Varying a nanobody against ribosomal protein L14

The target is the bacterial 50S ribosomal protein L14: MRKGLLKCKVGKGMFKGEKIVAFDVVGGKVNSTIVNEKDVEGTFLKVKICKTRRNGNEILVRIPGEPFSSRKIWIPKSRVWVPA

The starting nanobody, numbered sequentially like the target, is: QVQLVESGGGSVQAGGSLRLSCAASGSTSSILFMGWFRQAPGKEREGVAALSADSGETYYANSVKGRFTVSLDNAKNTVYLQMNSLKPEDTALYYCAALVADYLGSDEELQFKYWGQGTQVTVSA

Backbone model:
Amino acid sequence: MRKGLLKCKVGKGMFKGEKIVAFDVVGGKVNSTIVNEKDVEGTFLKVKICKTRRNGNEILVRIPGEPFSSRKIWIPKSRVWVPA
Amino acid sequence: QVQLVESGGGSVQAGGSLRLSCAASGSTSSILFMGWFRQAPGKEREGVAALSADSGETYYANSVKGRFTVSLDNAKNTVYLQMNSLKPEDTALYYCAALVADYLGSDEELQFKYWGQGTQVTVSA
Repeated sequence: MRKGLLKCKVGKGMFKGEKIVAFDVVGGKVNSTIVNEKDVEGTFLKVKICKTRRNGNEILVRIPGEPFSSRKIWIPKSRVWVPA
Repeated sequence: QVQLVESGGGSVQAGGSLRLSCAASGSTSSILFMGWFRQAPGKEREGVAALSADSGETYYANSVKGRFTVSLDNAKNTVYLQMNSLKPEDTALYYCAALVADYLGSDEELQFKYWGQGTQVTVSA
């Protein structure tokens, strides 16, 4: 599964070793979640890229979370960077 | 602006239950997270539980997992903290707080910016 970087806002989490992140999702909405601080780099959340819509500007990503989170969410392509 | 008002605090014997409420008003559509914090005398304020307003996901401190439940009533913009199996070490001033991301989209870090006045919970042995 391919790695990606999701542009986000970052804040201090409620619990030690955690960060709160907020990011744009498809539909003009904002989602937020708590992640381990190791999954955040600057203003980017490390994600796994599941697939890209064939003719759209949308990428399905897996958000890090509890060890094996199955949270998948559609993200505007402009918010996701794919490392070379 | 967001205003938060807590209620439901009180005194209870160990093993008892209490339900705290936090009513939110003002620009509530900008709220991303609602959190419960507590501070005991002589200790630092600590996070207890949180709820994501967009996904409904909940988060708990290890010390309260299995005993406390946070929930949201969207129609009333009210978050609850159900506290069961209370212990003397749960004695603290409990605060509701809101994390918002509505200002400046530029450089401002996410933070719990709005806080209630606190409601006292006292658990006797």

Every structure and every effect on binding described here comes from a computer prediction, not a measurement.

The first variant is D54G + L110K, and predicted binding is reduced. In the starting design, our initial template, D54 in CDR2 rests against target N31 and hydrogen-bonds to the backbone of target S32. L110 in CDR3 nestles among target K9, V10, I20, V21 and A22, forming a backbone hydrogen bond with V10. The variant cannot be placed reliably, perhaps because a charged lysine suits that largely nonpolar patch poorly.

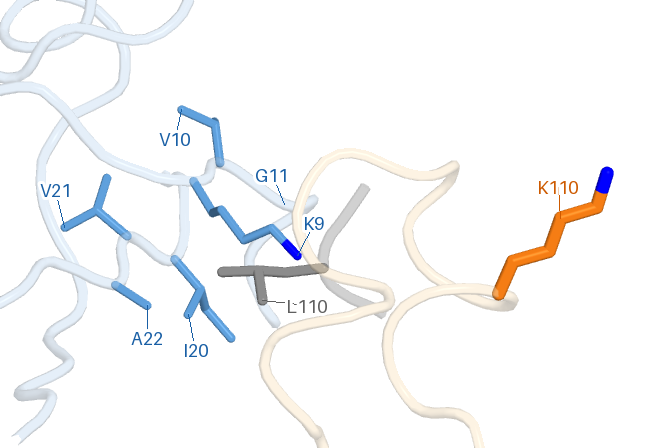
L110K laid onto the template's pose near target K9, V10, I20 and A22, with the old side chain gray, the new one orange and the target blue. In every panel, a dashed line is a polar contact in that particular model; only those that persist from model to model count as bonds in the text.

With L32I + E57Y + L99Y, computed binding goes down. In CDR1, I32 gains a backbone hydrogen bond to target S32 but leaves target V30. In CDR3, Y99 keeps the contact with target I20 and bonds to the backbone of target K12. Y57 lies against target R71 but cannot form the glutamate's salt bridge, and L110 loses its backbone bond. These losses may outweigh the gains.

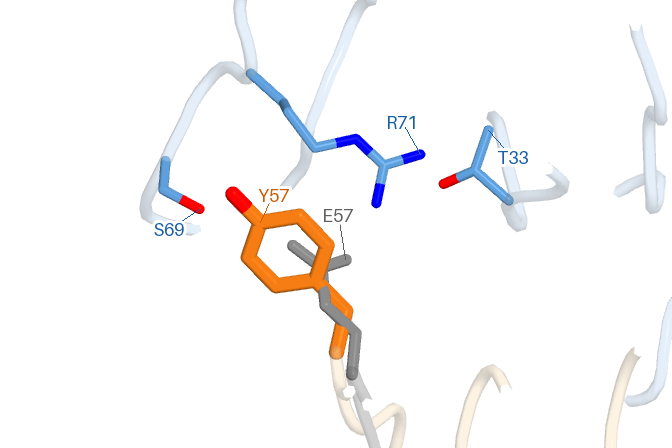
E57Y beside target T33, S69 and R71.

F33M + L104I + G105D improves predicted binding greatly and becomes the template. M33 keeps the phenylalanine's contacts with target S32, T33 and I34 but gives up I20, as does the binder's L99. Position 104 still only grazes target K9, and D105 has no lasting partner. The binder's S52 gains a hydrogen bond to the backbone of target S32. Flexible methionine may let CDR1 and CDR2 settle better, though no single replacement can take the credit.

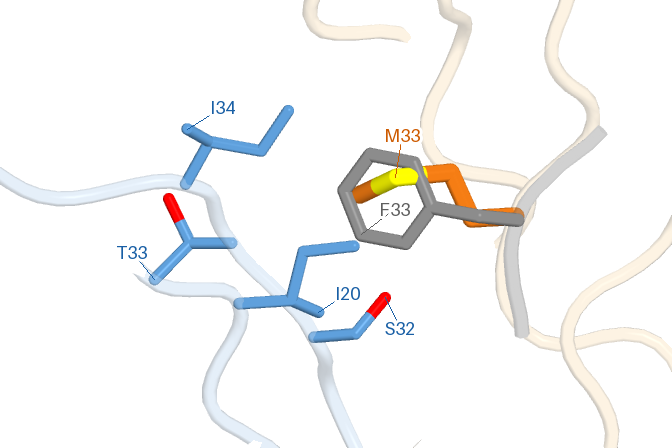
F33M with target I20, S32, T33 and I34.

Computed binding goes down sharply for M33V + E57Q + I104F. Where methionine spans target S32, T33 and I34, the shorter valine only brushes S32, and the binder's L32 loses the backbone hydrogen bond it makes in the template. Positions 57 and 104 have little target contact before or after. L99 regains target I20, but the missing reach at position 33 probably matters more.

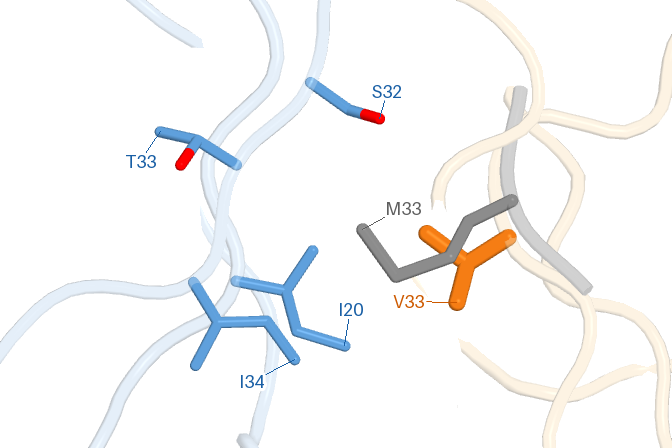
M33V with target I20, S32, T33 and I34.

Y103F + L110F + F112S greatly reduces predicted binding and yields no dependable complex. Y103 only skims target K9 in the template, but the other two CDR3 residues are well engaged: L110 in its nonpolar patch and F112 against target M14 and I20. A ring may crowd the first site, while a small, polar serine would leave the second uncovered.

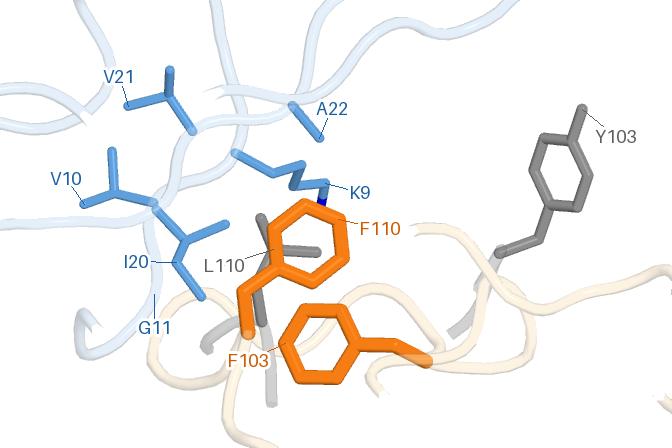
L110F and Y103F near target K9, V10, I20, V21 and A22.

For D102E + F112G, computed binding goes down steeply, again without a trustworthy pose. D102 hydrogen-bonds to target K9 through the backbone, which a glutamate could in principle also do. Glycine, however, removes the whole ring that covers target M14 and I20, making it the likelier cause.

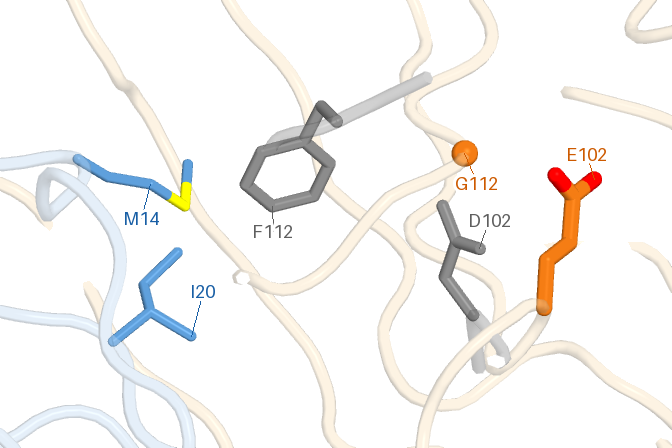
F112G and D102E laid onto the template's pose, with target M14 and I20.

Predicted binding is reduced by S52P + Y59V, both in CDR2. Proline has no hydroxyl and loses the serine's bond to the backbone of target S32. Valine still meets target F15 and I34 but cannot reproduce the tyrosine's hydrogen bond to target T33. M33 picks up target I20 and D105 forms a salt bridge with target R79, apparently too little to offset the lost bonds.

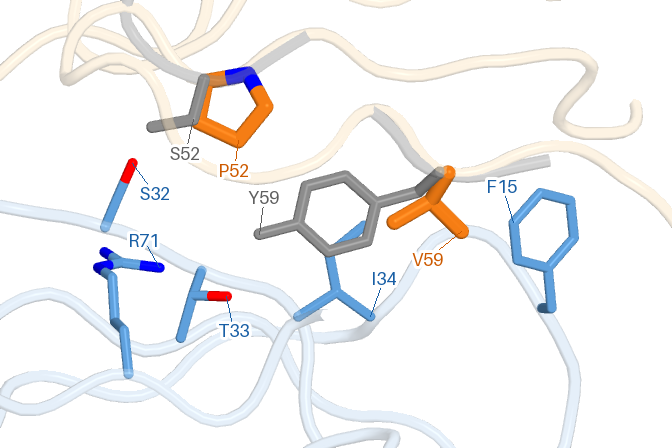
Y59V and S52P with target F15, S32, T33 and I34.

L32R + L99V + F112M sends computed binding far down, and the binder finds no convincing position. In the template, L32 sits against target V30 and S32, L99 lightly touches the target, and F112 covers target M14 and I20. A long, charged arginine beside V30 and the loss of the aromatic ring are both plausible causes.

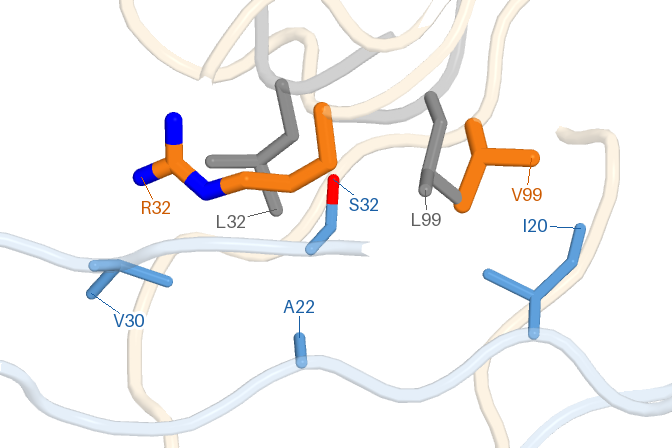
L32R and L99V near target I20, A22, V30 and S32.

With Y103L + L110H, predicted binding is strongly reduced. Neither new residue keeps a stable hold on the target. That is a small change at position 103, but at 110 the entire leucine patch and the backbone bond to target V10 are lost, suggesting that polar histidine is a poor substitute. New contacts from the binder's L99, I104 and Q111 do not compensate.

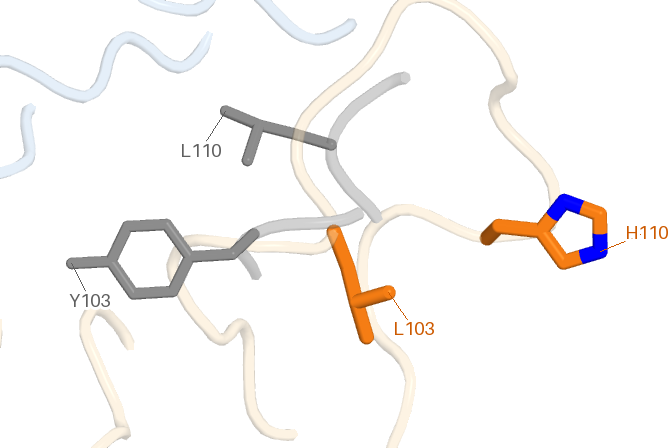
Y103L and L110H, with the old binder laid onto the new pose and no target residue near enough to draw.

Computed binding goes down with L32V + Y59S + F112M. V32 does everything the leucine does against target V30 and S32. By contrast, S59 drops the hydrogen bond to target T33 and hardly reaches target F15 and I34, while M112 only grazes target M14 and I20. Although E57 now bonds to target T33, losing both aromatic rings is the probable cost.

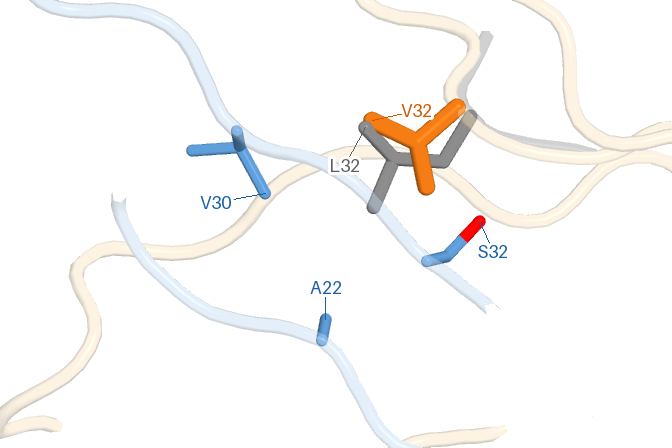
L32V beside target A22, V30 and S32.

L32V + Y59Q + F112G reduces predicted binding heavily, leaving no reliable pose to inspect. Since valine preserves the contacts at position 32 in the previous variant, suspicion falls on the other two. Glutamine can form hydrogen bonds but lacks the tyrosine's broad face for target F15 and I34, and glycine offers target M14 and I20 no side chain.

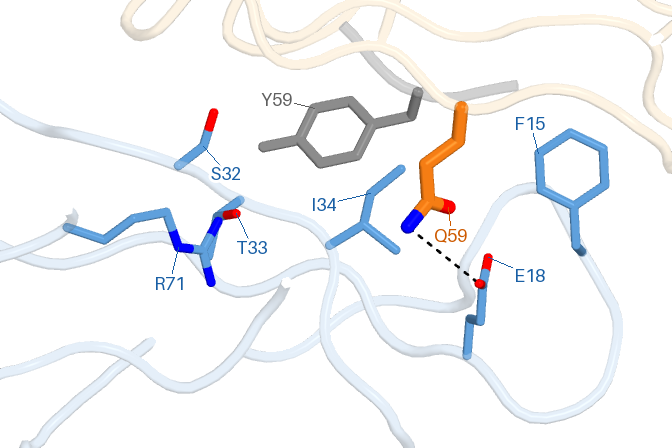
Y59Q near target F15, S32, T33 and I34.

For M33N + G35V + L110Y, computed binding goes down by a wide margin, and the arrangement of the complex is uncertain. Asparagine is shorter and more polar than the methionine lying along target S32 to I34. Valine adds bulk where G35 just reaches target M14, and tyrosine is much larger than L110. Any of these could disturb the fit.

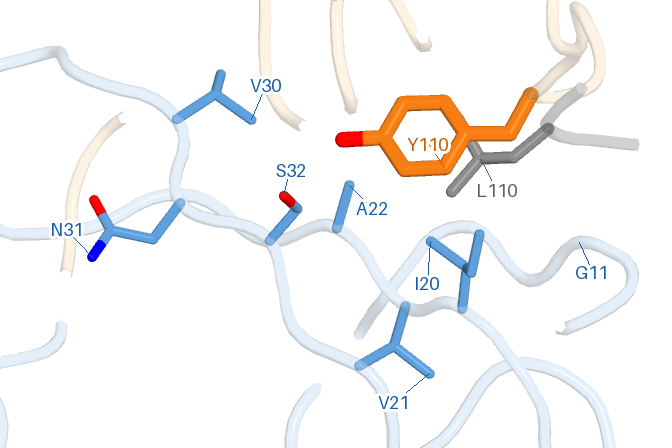
L110Y with target G11, I20, V21, A22 and V30.

M33F + D54S + L110I leaves predicted binding greatly reduced, and the contacts do little to explain it. F33 regains target I20, S54 adds a hydrogen bond to the backbone of target S32, and I110 keeps the leucine's partners except target A22. The result is consistent with a preference for methionine at 33 or for leucine's exact shape at 110, without separating them.

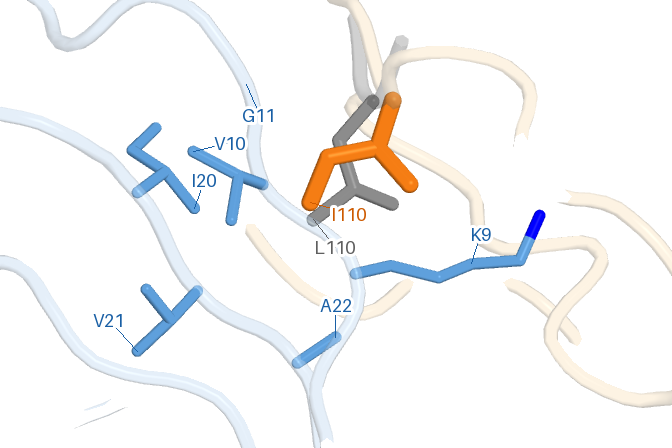
L110I among target K9, V10, I20, V21 and A22.

Computed binding goes down markedly with S52G + L110D, and the binder shifts on the target. G52 loses the hydrogen bond to target S32, as does the binder's L32, and D110 keeps none of the leucine's contacts. Burying a carboxylate against target I20, V21 and A22 would be costly, which may drive the shift.

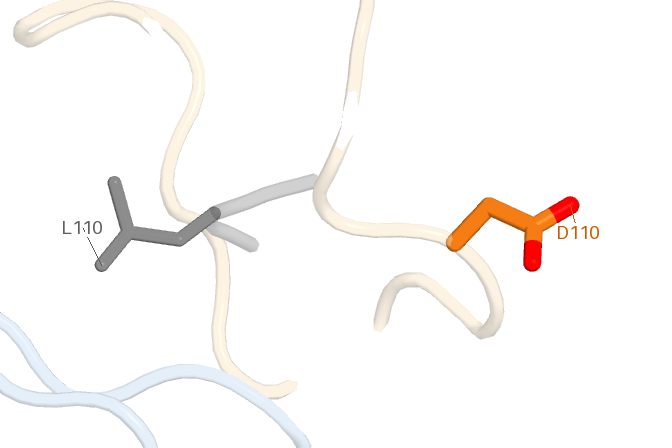
L110D, with the old binder laid onto the new pose and no target residue near enough to draw.

A50S + D102Y leaves predicted binding essentially unchanged, so the template stays. In CDR2, serine meets target M14 just as alanine does. Y102 gives up the backbone bond to target K9 and only brushes target V30, and L110 loses its backbone bond too. Meanwhile I104 gains target F23, D24 and R79, so gains and losses may cancel.

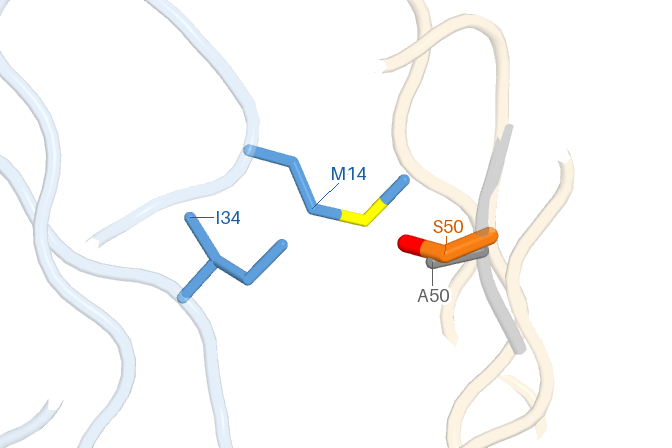
A50S beside target M14 and I34.

Predicted binding is reduced for A50L + D54E. The longer glutamate stays on target N31 and reaches a salt bridge with target K29, while L50 still contacts target M14. However, F112 loses M14, and M33 trades target I34 for I20. The bulkier leucine may be displacing its neighbours, at a cost the salt bridge does not cover.

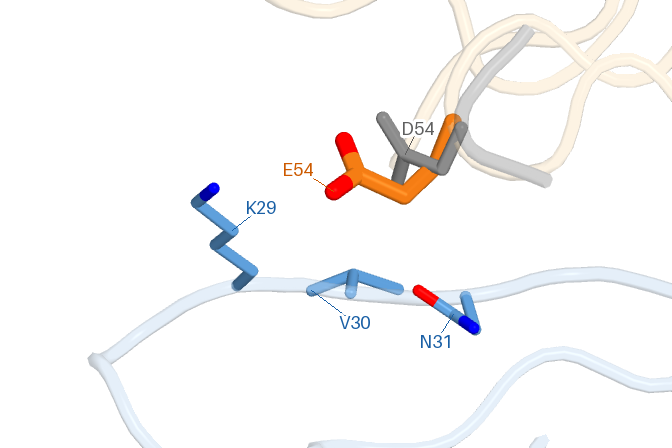
D54E with target K29, V30 and N31.

With L32V + D54G, computed binding goes up, and this variant becomes the template. V32 retains target V30 and S32 and the backbone bond, while G54 largely withdraws from target N31. The gains appear elsewhere: M33 adds target I20, and I104 adds target F23 and D24. Smaller side chains may let the loops seat more closely. The result also points toward L110K as the problem in the first variant.

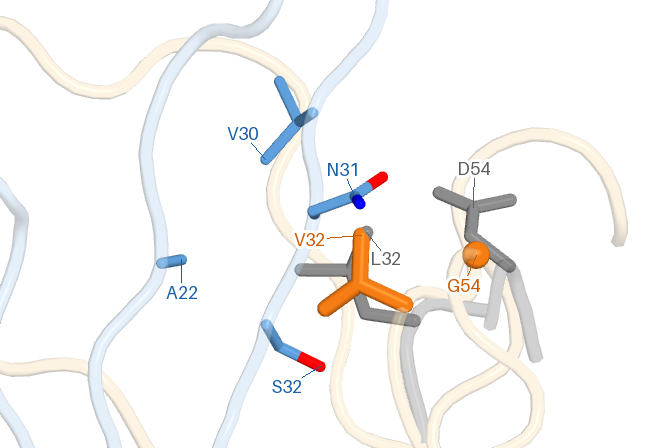
L32V and D54G with target A22, V30, N31 and S32.

A101L + Y103T, both in CDR3, improves predicted binding and is carried forward. Alanine only skims target A22 and V30, whereas L101 lies against target K9, whose long hydrocarbon stem can suit a leucine. T103 gives up the tyrosine's backbone bond to K9, but the binder's S106 switches to a backbone bond with that lysine, and I104 adds target A22. Together the replacements seem to improve the loop's fit.

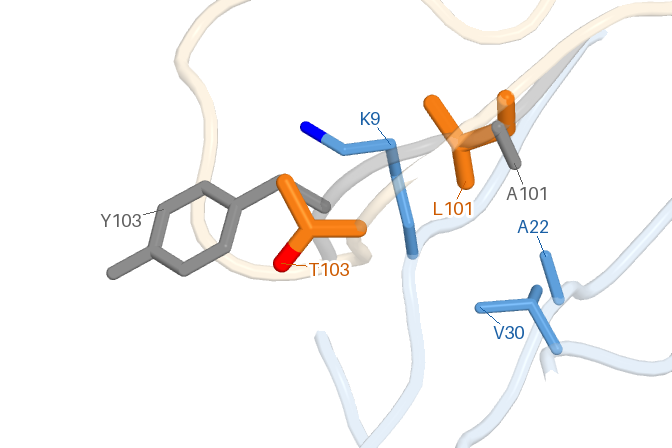
A101L and Y103T near target K9, A22 and V30.

This is the best design overall, with a confidently modelled interface and predicted binding greatly improved over the start. It carries L32V + F33M + D54G + A101L + Y103T + L104I + G105D: QVQLVESGGGSVQAGGSLRLSCAASGSTSSIVMMGWFRQAPGKEREGVAALSAGSGETYYANSVKGRFTVSLDNAKNTVYLQMNSLKPEDTALYYCAALVLDTIDSDEELQFKYWGQGTQVTVSA

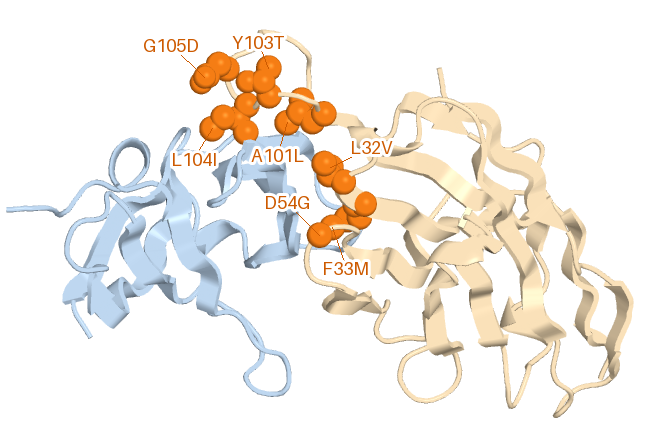
The final complex, with the target pale blue, the binder pale orange and side chains that differ from the start as orange spheres.

The predictions favor a binder that covers this target's exposed strands with well-fitted nonpolar side chains. Leucine at 110 fills the patch of target K9 to G11 and I20 to A22, and phenylalanine at 112 covers target M14 and I20. Methionine at 33 spans target I20 and S32 to I34, while tyrosine at 59 lies on target F15 and I34 and bonds to target T33. The binder's F37, A50 and A61 complete the cover over target M14 and F15.

Around this core, the predictions favor compact residues at binder positions 32, 50 and 54, and a serine at 52 to bond with the backbone of target S32. In CDR3, L101 and backbone bonds from S106 and E108 hold target K9, and I104 lies across target K7, A22 to D24 and R79. The binder's acidic E57 and D105 pair with target R71 and R79.

The changes to avoid are charged, polar or aromatic residues at 110, where even isoleucine is doubtful, loss of the rings at 59 and 112, and short side chains at 33. Because replacements are always tested in groups, these preferences are inferred from recurring patterns in predicted binding.